# Point mutations in an antibody Fv against a MoaD/ThiS family protein

The starting design was an antibody Fv modelled against a MoaD/ThiS family protein from Methanotrichaceae, with its loops lying across the target's strands and the end of a helix.

Target: MRALKIRIRADGLVTERTVDLDRDLTYDQLFMLLNINPETVVALLEGHPVPADDLVEAKDLEIVRVVSSG

Starting design: VH: EVQLVESGGGLVQPGGSLRLSCAASGFTFSDYWMNWVRQAPGKGLEWVGEIQPKALGSTTHYAESVKGRFTISRDDSKNSLYLQMNSLKTEDTAVYYCARTETGTINNVIIDTGLDPWGQGTTVTVSS VL: DIVMTQTPLSLSVTPGQPASISCKSSQSLLDFFGVQVLNWVLQKPGQSPQRLIYEASKRASGVPDRFSGSGSGTDFTLKISRVEAEDVGVYYCMQDLSLPTFGQGTKLEIK

In silico complex, binder last:
């Protein structure tokens, strides 16, 4: 079991949550675990977008909800 | 039985300092977020601050009214939570409670489920 | 800071009758994962606070089923279906979406 700290920037708020990971995941697998639609967010590591197929190796991560104009 | 027992309260003059302790038993103290909450005489509850488990870096957060004057720490080997209060003001007069953050999970995300249990409280009086 | 506003601030109830307490937040308490991060706390006379309700509607262990919580977004309600003498005390709502804040409290008395 490994803890990942996520900082979520959404709806004018920044909140922090902890995710328990029981195995190595890629970022797209992480979004599936968290029930997050990947089209609605950008995951940032030290301010930089992460490739979906990279393994999650960091101890903390920023998730930003994005709103697209139709 | 899960218990929290505060101590260290007393009478102190404005500008003084005081250190509160909270002794924990009956649970794995190092796994939990811990909090201080205070209640001025005849008033409601006011959250003072929190400290994260060591595994999450023991990060602290404070209410604006105490930031820069109060410091929360923990000693997991002693199952103890501390509140160092400096530059005390008369408005800091209160009963101080320690409280444990209870948790649950949803989709592997740890969710706070309130403060449980609370200690019995220790009284701090700041008066000249 | 998220401001929590309770109404009424004082409530006097005949035993056996229902009671209802409102809590309004200055912004939505729905978190990113769909949880209403609203708690209810009771402080009985001369006692420490105790957890009653978490996630807006879930009863803490040992809390009688006459207590129920409801609401979403910014509007929340605590109901006691039949008030008993042991229910006297001050009820607080508390949010934990951001840095925790409490409502002013609602004092429940028996008349």
């Amino acid at each position: 079991m490994r803890a990942l700290k996520i900082r979520i920037r959404a709806d004018g708020l920044v909140t922090e949550r902890t995710v328990d990971l029981d195995r190595d995941l890629t970022y797209d697998q992480l979004f599936m675990l968290l029930n997050i639609n990947p089209e609605t967010v950008v995951a940032l590591l030290e301010g930089h977008p992460v490739p979906a197929d990279d393994l999650v190796e960091a101890k903390d991560l920023e998730i930003v909800r994005v709103v697209s104009s139709g | 039985e899960v218990q929290l027992v505060e101590s260290g309260g007393g009478l102190v003059q404005p500008g003084g300092s005081l250190r509160l302790s909270c002794a924990a038993s009956g649970f794995t103290f190092s796994d939990y977020w811990m909090n201080w909450v205070r209640q001025a005489p005849g008033k409601g509850l006011e959250w003072v601050g929190e400290i994260q488990p060591k595994a999450l870096g023991s990060t602290t957060h404070y209410a604006e009214s105490v930031k820069g004057r109060f410091t929360i720490s923990r000693d997991d080997s002693k199952n103890s939570l501390y509140l160092q209060m400096n530059s005390l003001k008369t408005e800091d007069t209160a009963v101080y409670y320690c409280a444990r953050t209870e948790t649950g999970t949803i989709n592997n995300v740890i969710i706070d489920t309130g403060l449980d249990p609370w200690g019995q409280g220790t009284t701090v009086t700041v008066s000249s | 800071d998220i401001v929590m506003t309770q109404t009424p601030l004082s409530l006097s109830v005949t035993p056996g009758q229902p009671a209802s307490i409102s809590c309004k937040s200055s912004q939505s308490l729905l978190d990113f994962f769909g949880v209403q991060v609203l708690n209810w706390v009771l402080q009985k006379p001369g006692q420490s606070p105790q957890r009653l309700i978490y996630e807006a509607s879930k009863r803490a262990s040992g809390v009688p089923d006459r207590f129920s919580g409801s609401g979403s977004g910014t509007d929340f309600t605590l109901k006691i279906s039949r008030v008993e003498a042991e229910d006297v005390g001050v009820y607080y709502c508390m949010q934990d979406l951001s840095l925790p804040t409490f409502g002013q409290g609602t004092k429940l008395e028996i008349k």

Numbering is sequential along each chain, and binder residues are marked VH or VL. In CDR-H3, VH Asn108 and VH Ile110 formed backbone hydrogen bonds with target Asp20 and Thr18, while CDR-H2 reached target Lys5 and Glu16. CDR-L1 met a hydrophobic patch around target Ile8 and Ile36, and VL Asp31 formed a salt bridge with target Arg17. All structures and effects were computed, and none was measured experimentally. Each variant was compared with the incumbent, the best design up to that point.

## Histidine in place of VH Val109

With histidine in place of VH Val109, the binder was predicted to underperform the incumbent by a wide margin. The CDR-H3 valine had packed against target Arg17, whereas the variant could not be placed reliably. A larger, more polar ring probably fitted this site poorly.

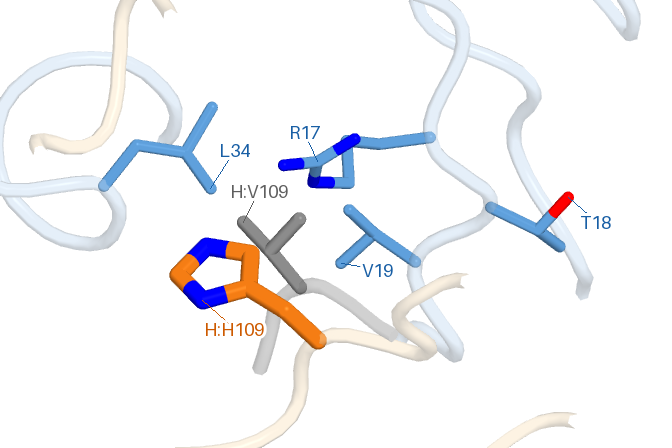
Histidine (orange) in place of VH Val109 (gray), with target Arg17, Thr18, Val19 and Leu34 (blue). These views use one predicted model apiece and draw its polar contacts as dashes; the text follows the consensus of the predictions, so the two can differ.

## Alanine in place of VL Phe32

In terms of predicted binding, alanine in place of VL Phe32 made the binder far inferior to the incumbent. The CDR-L1 ring had rested on target Ile8, Ile36, Val41 and Arg65. No dependable complex emerged with alanine, presumably because a methyl group could not cover that surface.

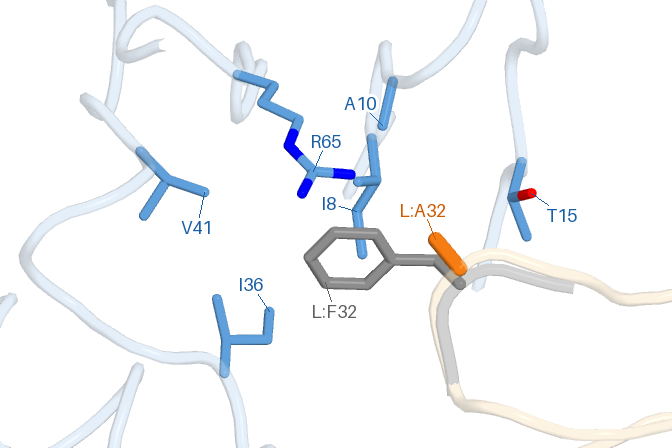
Alanine in place of VL Phe32, with target Ile8, Ile36, Val41 and Arg65.

## Methionine in place of VL Val37

As for methionine in place of VL Val37, the binder ended up with better predicted binding and became the incumbent. Both side chains at this CDR-L1 position only grazed target Arg17, so the contacts did not explain the gain.

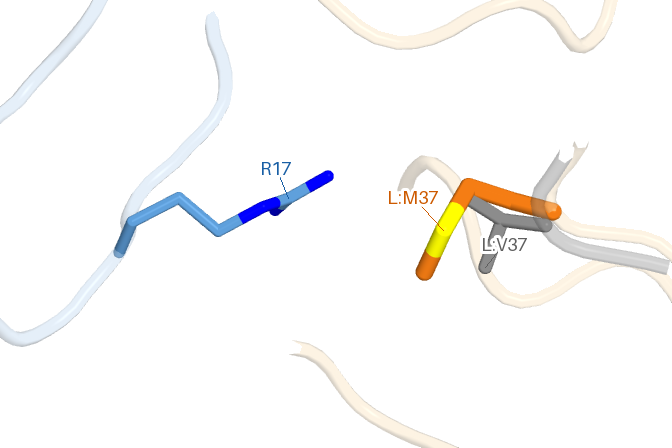
Methionine in place of VL Val37, with target Arg17.

## Glutamate in place of VH Asn108

Glutamate in place of VH Asn108 was computationally classified as affinity-reducing. Both residues packed against target Leu33, and glutamate made a backbone hydrogen bond with target Asp20 that this incumbent's model lacked. However, hydrogen bonds from VH Gln52 to target Glu16 and from VH Leu56 to target Lys5 disappeared, and VL Phe32 exchanged target Val41 for Thr15. A negative charge near target Asp20 may have shifted the Fv.

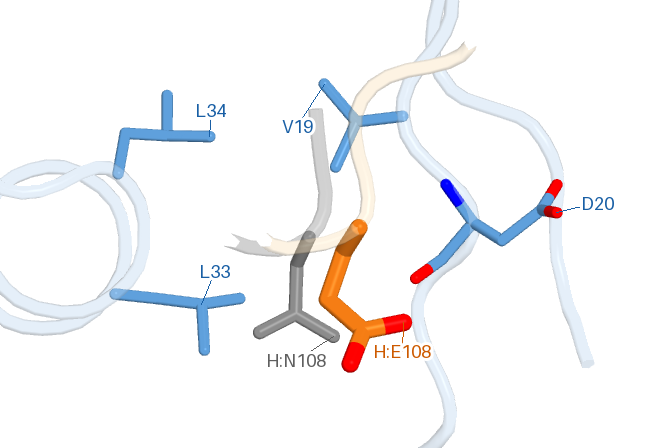
Glutamate in place of VH Asn108, with target Asp20 and Leu33.

## Threonine in place of VL Ser98

The variant with threonine in place of VL Ser98 was predicted to be a stronger binder and became the incumbent. The CDR-L3 serine had made no persistent contact, whereas threonine brushed target Leu13 and Thr15. Its added methyl group plausibly extended the nonpolar packing.

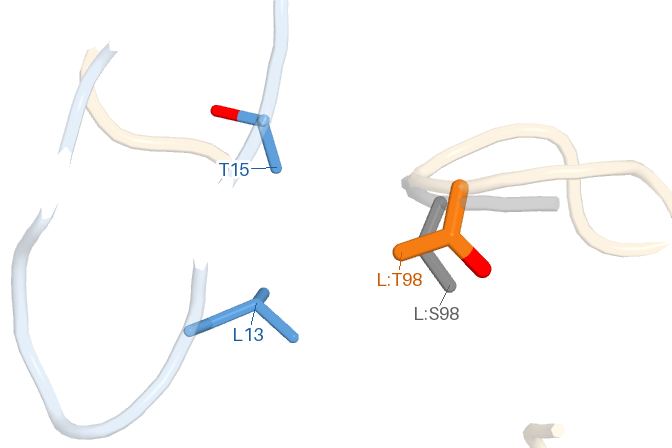
Threonine in place of VL Ser98, with target Leu13 and Thr15.

## Leucine in place of VH Ile106

With leucine in place of VH Ile106, the binder was predicted to roughly match the incumbent, which was retained. Neither isomer steadily engaged the target from this CDR-H3 position.

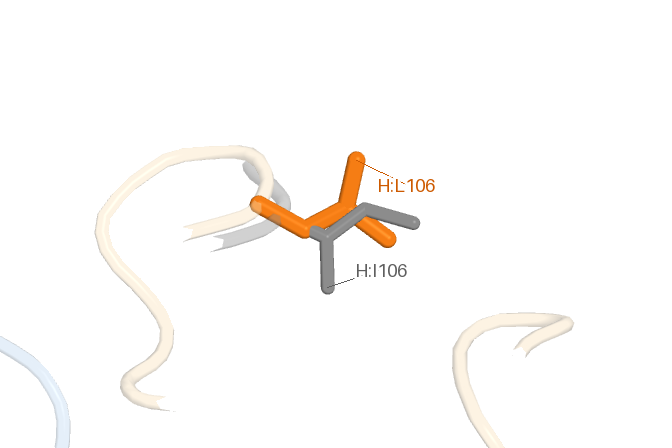
Leucine in place of VH Ile106, with no target residue close enough to draw.

## Arginine in place of VH Asn108

In terms of computed binding, arginine in place of VH Asn108 left the binder on par with the incumbent and was not adopted. It preserved the backbone bond to target Asp20 and the packing against Leu33, and added contacts including salt bridges to target Asp20 and Asp22. The cost of desolvating and ordering a long side chain may have offset these.

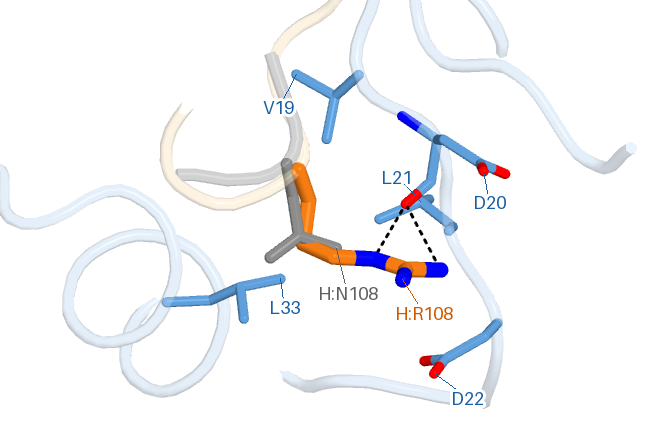
Arginine in place of VH Asn108, with target Asp20, Asp22 and Leu33.

## Isoleucine in place of VH Asn108

As for isoleucine in place of VH Asn108, the binder ended up with worse predicted binding. It kept the backbone bond to target Asp20 and extended its packing from target Leu33 to Val19 and Leu34. Although other contacts also formed, VH Gln52 and VH Leu56 lost their hydrogen bonds to the target. As with glutamate, local gains apparently came at the expense of CDR-H2.

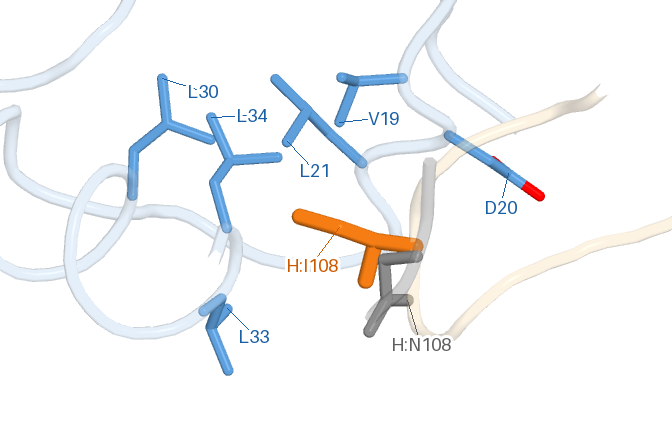
Isoleucine in place of VH Asn108, with target Val19, Asp20, Leu33 and Leu34.

## Arginine in place of VH Ala55

The variant with arginine in place of VH Ala55 was classified as strongly affinity-enhancing in the predictions and became the incumbent. The CDR-H2 alanine had lacked any lasting contact, whereas arginine packed against target Ala3 and formed a salt bridge with target Asp20. Its reach and complementary charge probably drove the gain.

Elsewhere, VH Leu56 gained contact with target Ala3 and VH Asn107 with target Asn35, while VL Phe33 left target Arg17. VH Asn108 traded its backbone bond with target Asp20 for a hydrogen bond to the backbone of target Leu33.

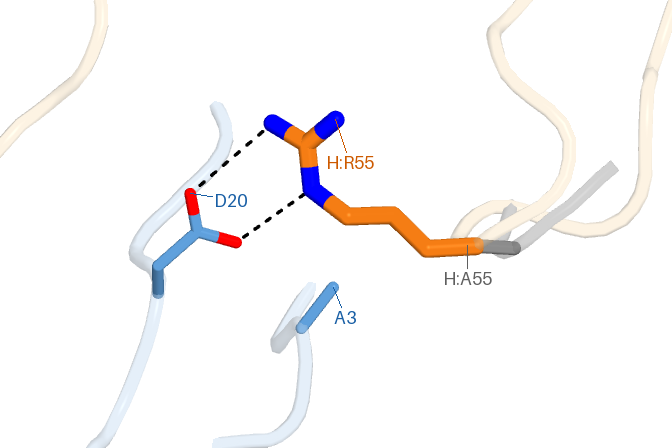
Arginine in place of VH Ala55, with target Ala3 and Asp20.

## Asparagine in place of VL Phe32

The variant with asparagine in place of VL Phe32 was predicted to be a much weaker binder. Phenylalanine had covered target Ile8, Ala10, Ile36 and Arg65, and without it the binding mode became uncertain. Like alanine, the small polar amide seemed unable to replace a broad hydrophobic ring.

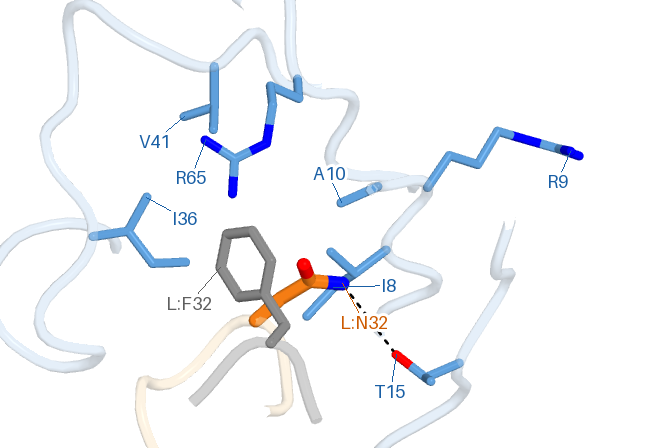
Asparagine in place of VL Phe32, with target Ile8, Ala10, Ile36 and Arg65.

## Proline in place of VL Leu99

With proline in place of VL Leu99, the binder approximately matched the incumbent in the calculations, and leucine stayed. Neither residue held a stable target contact, and CDR-L3 apparently tolerated the backbone constraint.

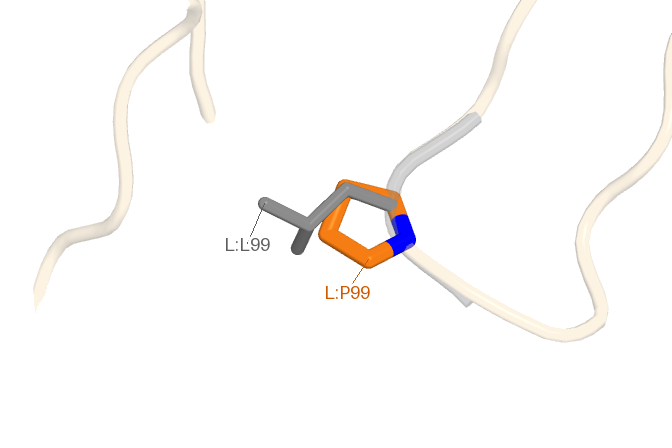
Proline in place of VL Leu99, with no target residue close enough to draw.

## Methionine in place of VL Phe33

In terms of expected binding, methionine in place of VL Phe33 made the binder far inferior to the incumbent. The CDR-L1 phenylalanine had lain against target Ile8 and Ile36, but the variant yielded no trustworthy complex. Because methionine is also hydrophobic, the ring's shape and rigidity probably mattered.

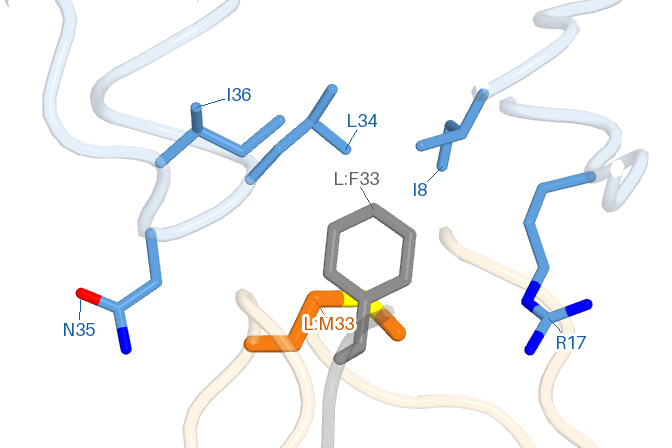
Methionine in place of VL Phe33, with target Ile8, Arg17 and Ile36.

## Leucine in place of VH Asn107

As for leucine in place of VH Asn107, the binder ended up with much worse predicted binding. The CDR-H3 asparagine had packed against target Leu34 and Asn35, while leucine only skimmed target Leu33. Some earlier contacts returned, but VH Trp33, VH Leu56 and VH Thr59 lost interactions with target Thr18, Ala3 and Lys5, respectively. The polar amide may have suited this helix end better.

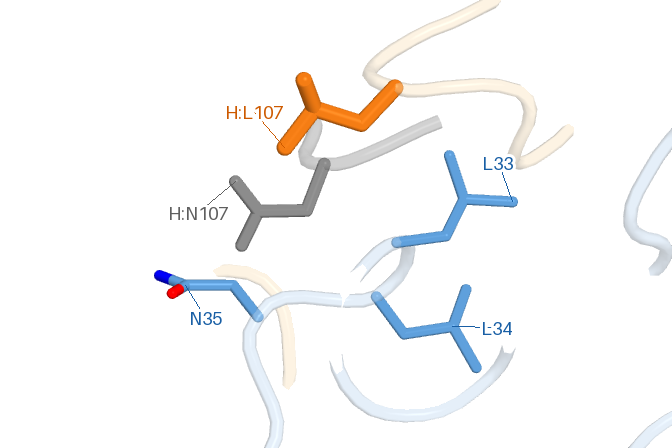
Leucine in place of VH Asn107, with target Leu33, Leu34 and Asn35.

## Glutamate in place of VH Ile111

Glutamate in place of VH Ile111 was computationally classified as severely affinity-reducing. Isoleucine had only lightly contacted target Arg17, yet the variant had no reliable orientation on the target. That contact did not explain the loss, although isoleucine may have supported the conformation of CDR-H3.

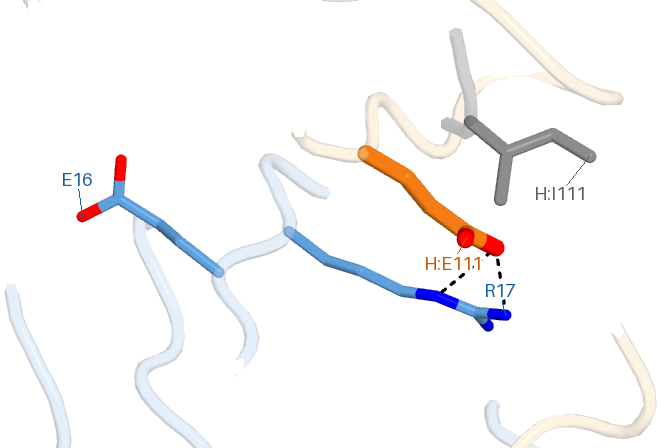
Glutamate in place of VH Ile111, with target Glu16 and Arg17.

## Threonine in place of VH Ile110

The variant with threonine in place of VH Ile110 was predicted to be a weaker binder. The backbone hydrogen bond and packing with target Thr18 persisted, so no lost contact accounted for the result. Threonine possibly buried less nonpolar surface.

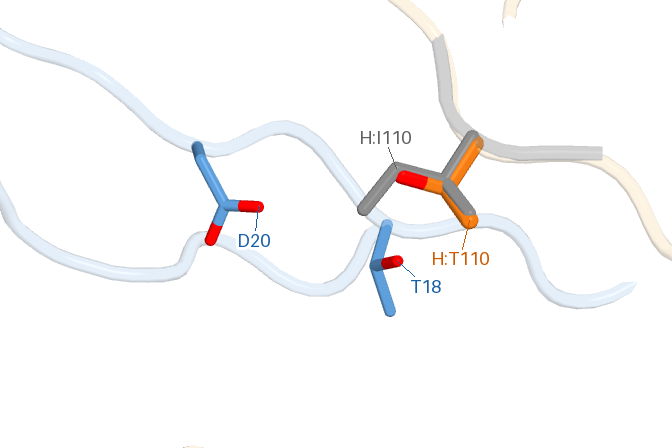
Threonine in place of VH Ile110, with target Thr18 and Asp20.

## Serine in place of VH Gly57

With serine in place of VH Gly57, the binder was predicted to perform about as well as the incumbent, and the mutation was not kept. Neither CDR-H2 residue contacted the target consistently. Neighbouring VH Leu56 lost its backbone hydrogen bond to target Lys5 without evident cost.

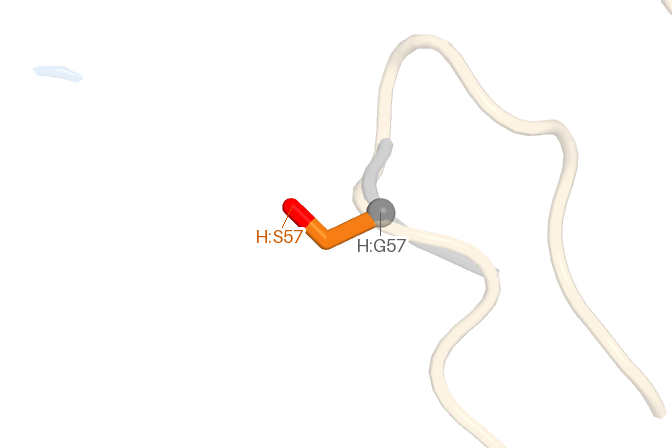
Serine in place of VH Gly57, with no target residue close enough to draw.

## The resulting design

The best design combined methionine in place of VL Val37, threonine in place of VL Ser98 and arginine in place of VH Ala55. Its interface was modelled with confidence, and it was predicted to bind far better than the starting design.

Final design: VH: EVQLVESGGGLVQPGGSLRLSCAASGFTFSDYWMNWVRQAPGKGLEWVGEIQPKRLGSTTHYAESVKGRFTISRDDSKNSLYLQMNSLKTEDTAVYYCARTETGTINNVIIDTGLDPWGQGTTVTVSS VL: DIVMTQTPLSLSVTPGQPASISCKSSQSLLDFFGVQMLNWVLQKPGQSPQRLIYEASKRASGVPDRFSGSGSGTDFTLKISRVEAEDVGVYYCMQDLTLPTFGQGTKLEIK

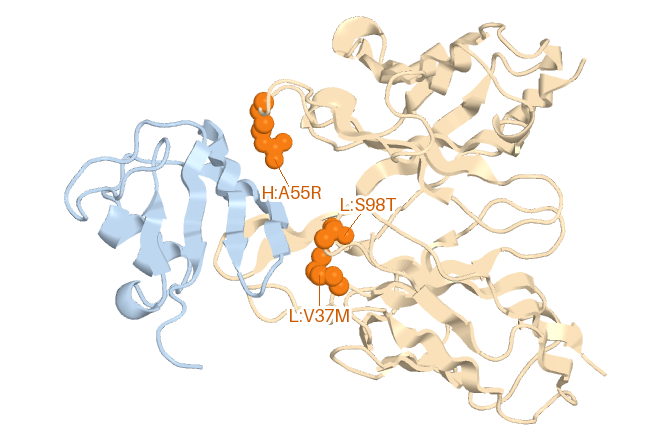
The final complex, with the target pale blue, the binder pale orange and side chains that differ from the start as orange spheres.

## What the predictions favored

The predictions favored phenylalanines at VL 32 and VL 33 against target Ile8 and Ile36. In CDR-H3, they favored the branched hydrophobic residues VH Val109, VH Ile110 and VH Ile111 along the strand bearing target Arg17 and Thr18, with asparagine at VH 107 and asparagine or arginine at VH 108. Arginine at VH 55, within reach of target Asp20, gave the largest predicted gain. Threonine at VL 98, beside target Leu13, and methionine at VL 37 also helped.

The changes to avoid, by these predictions, were nonaromatic replacements for the CDR-L1 rings, polar or charged residues at VH 109 to 111, aliphatic residues at VH 107 or VH 108, and an acidic residue at VH 108. Added local contacts did not help when hydrogen bonds from VH Gln52 were lost alongside them.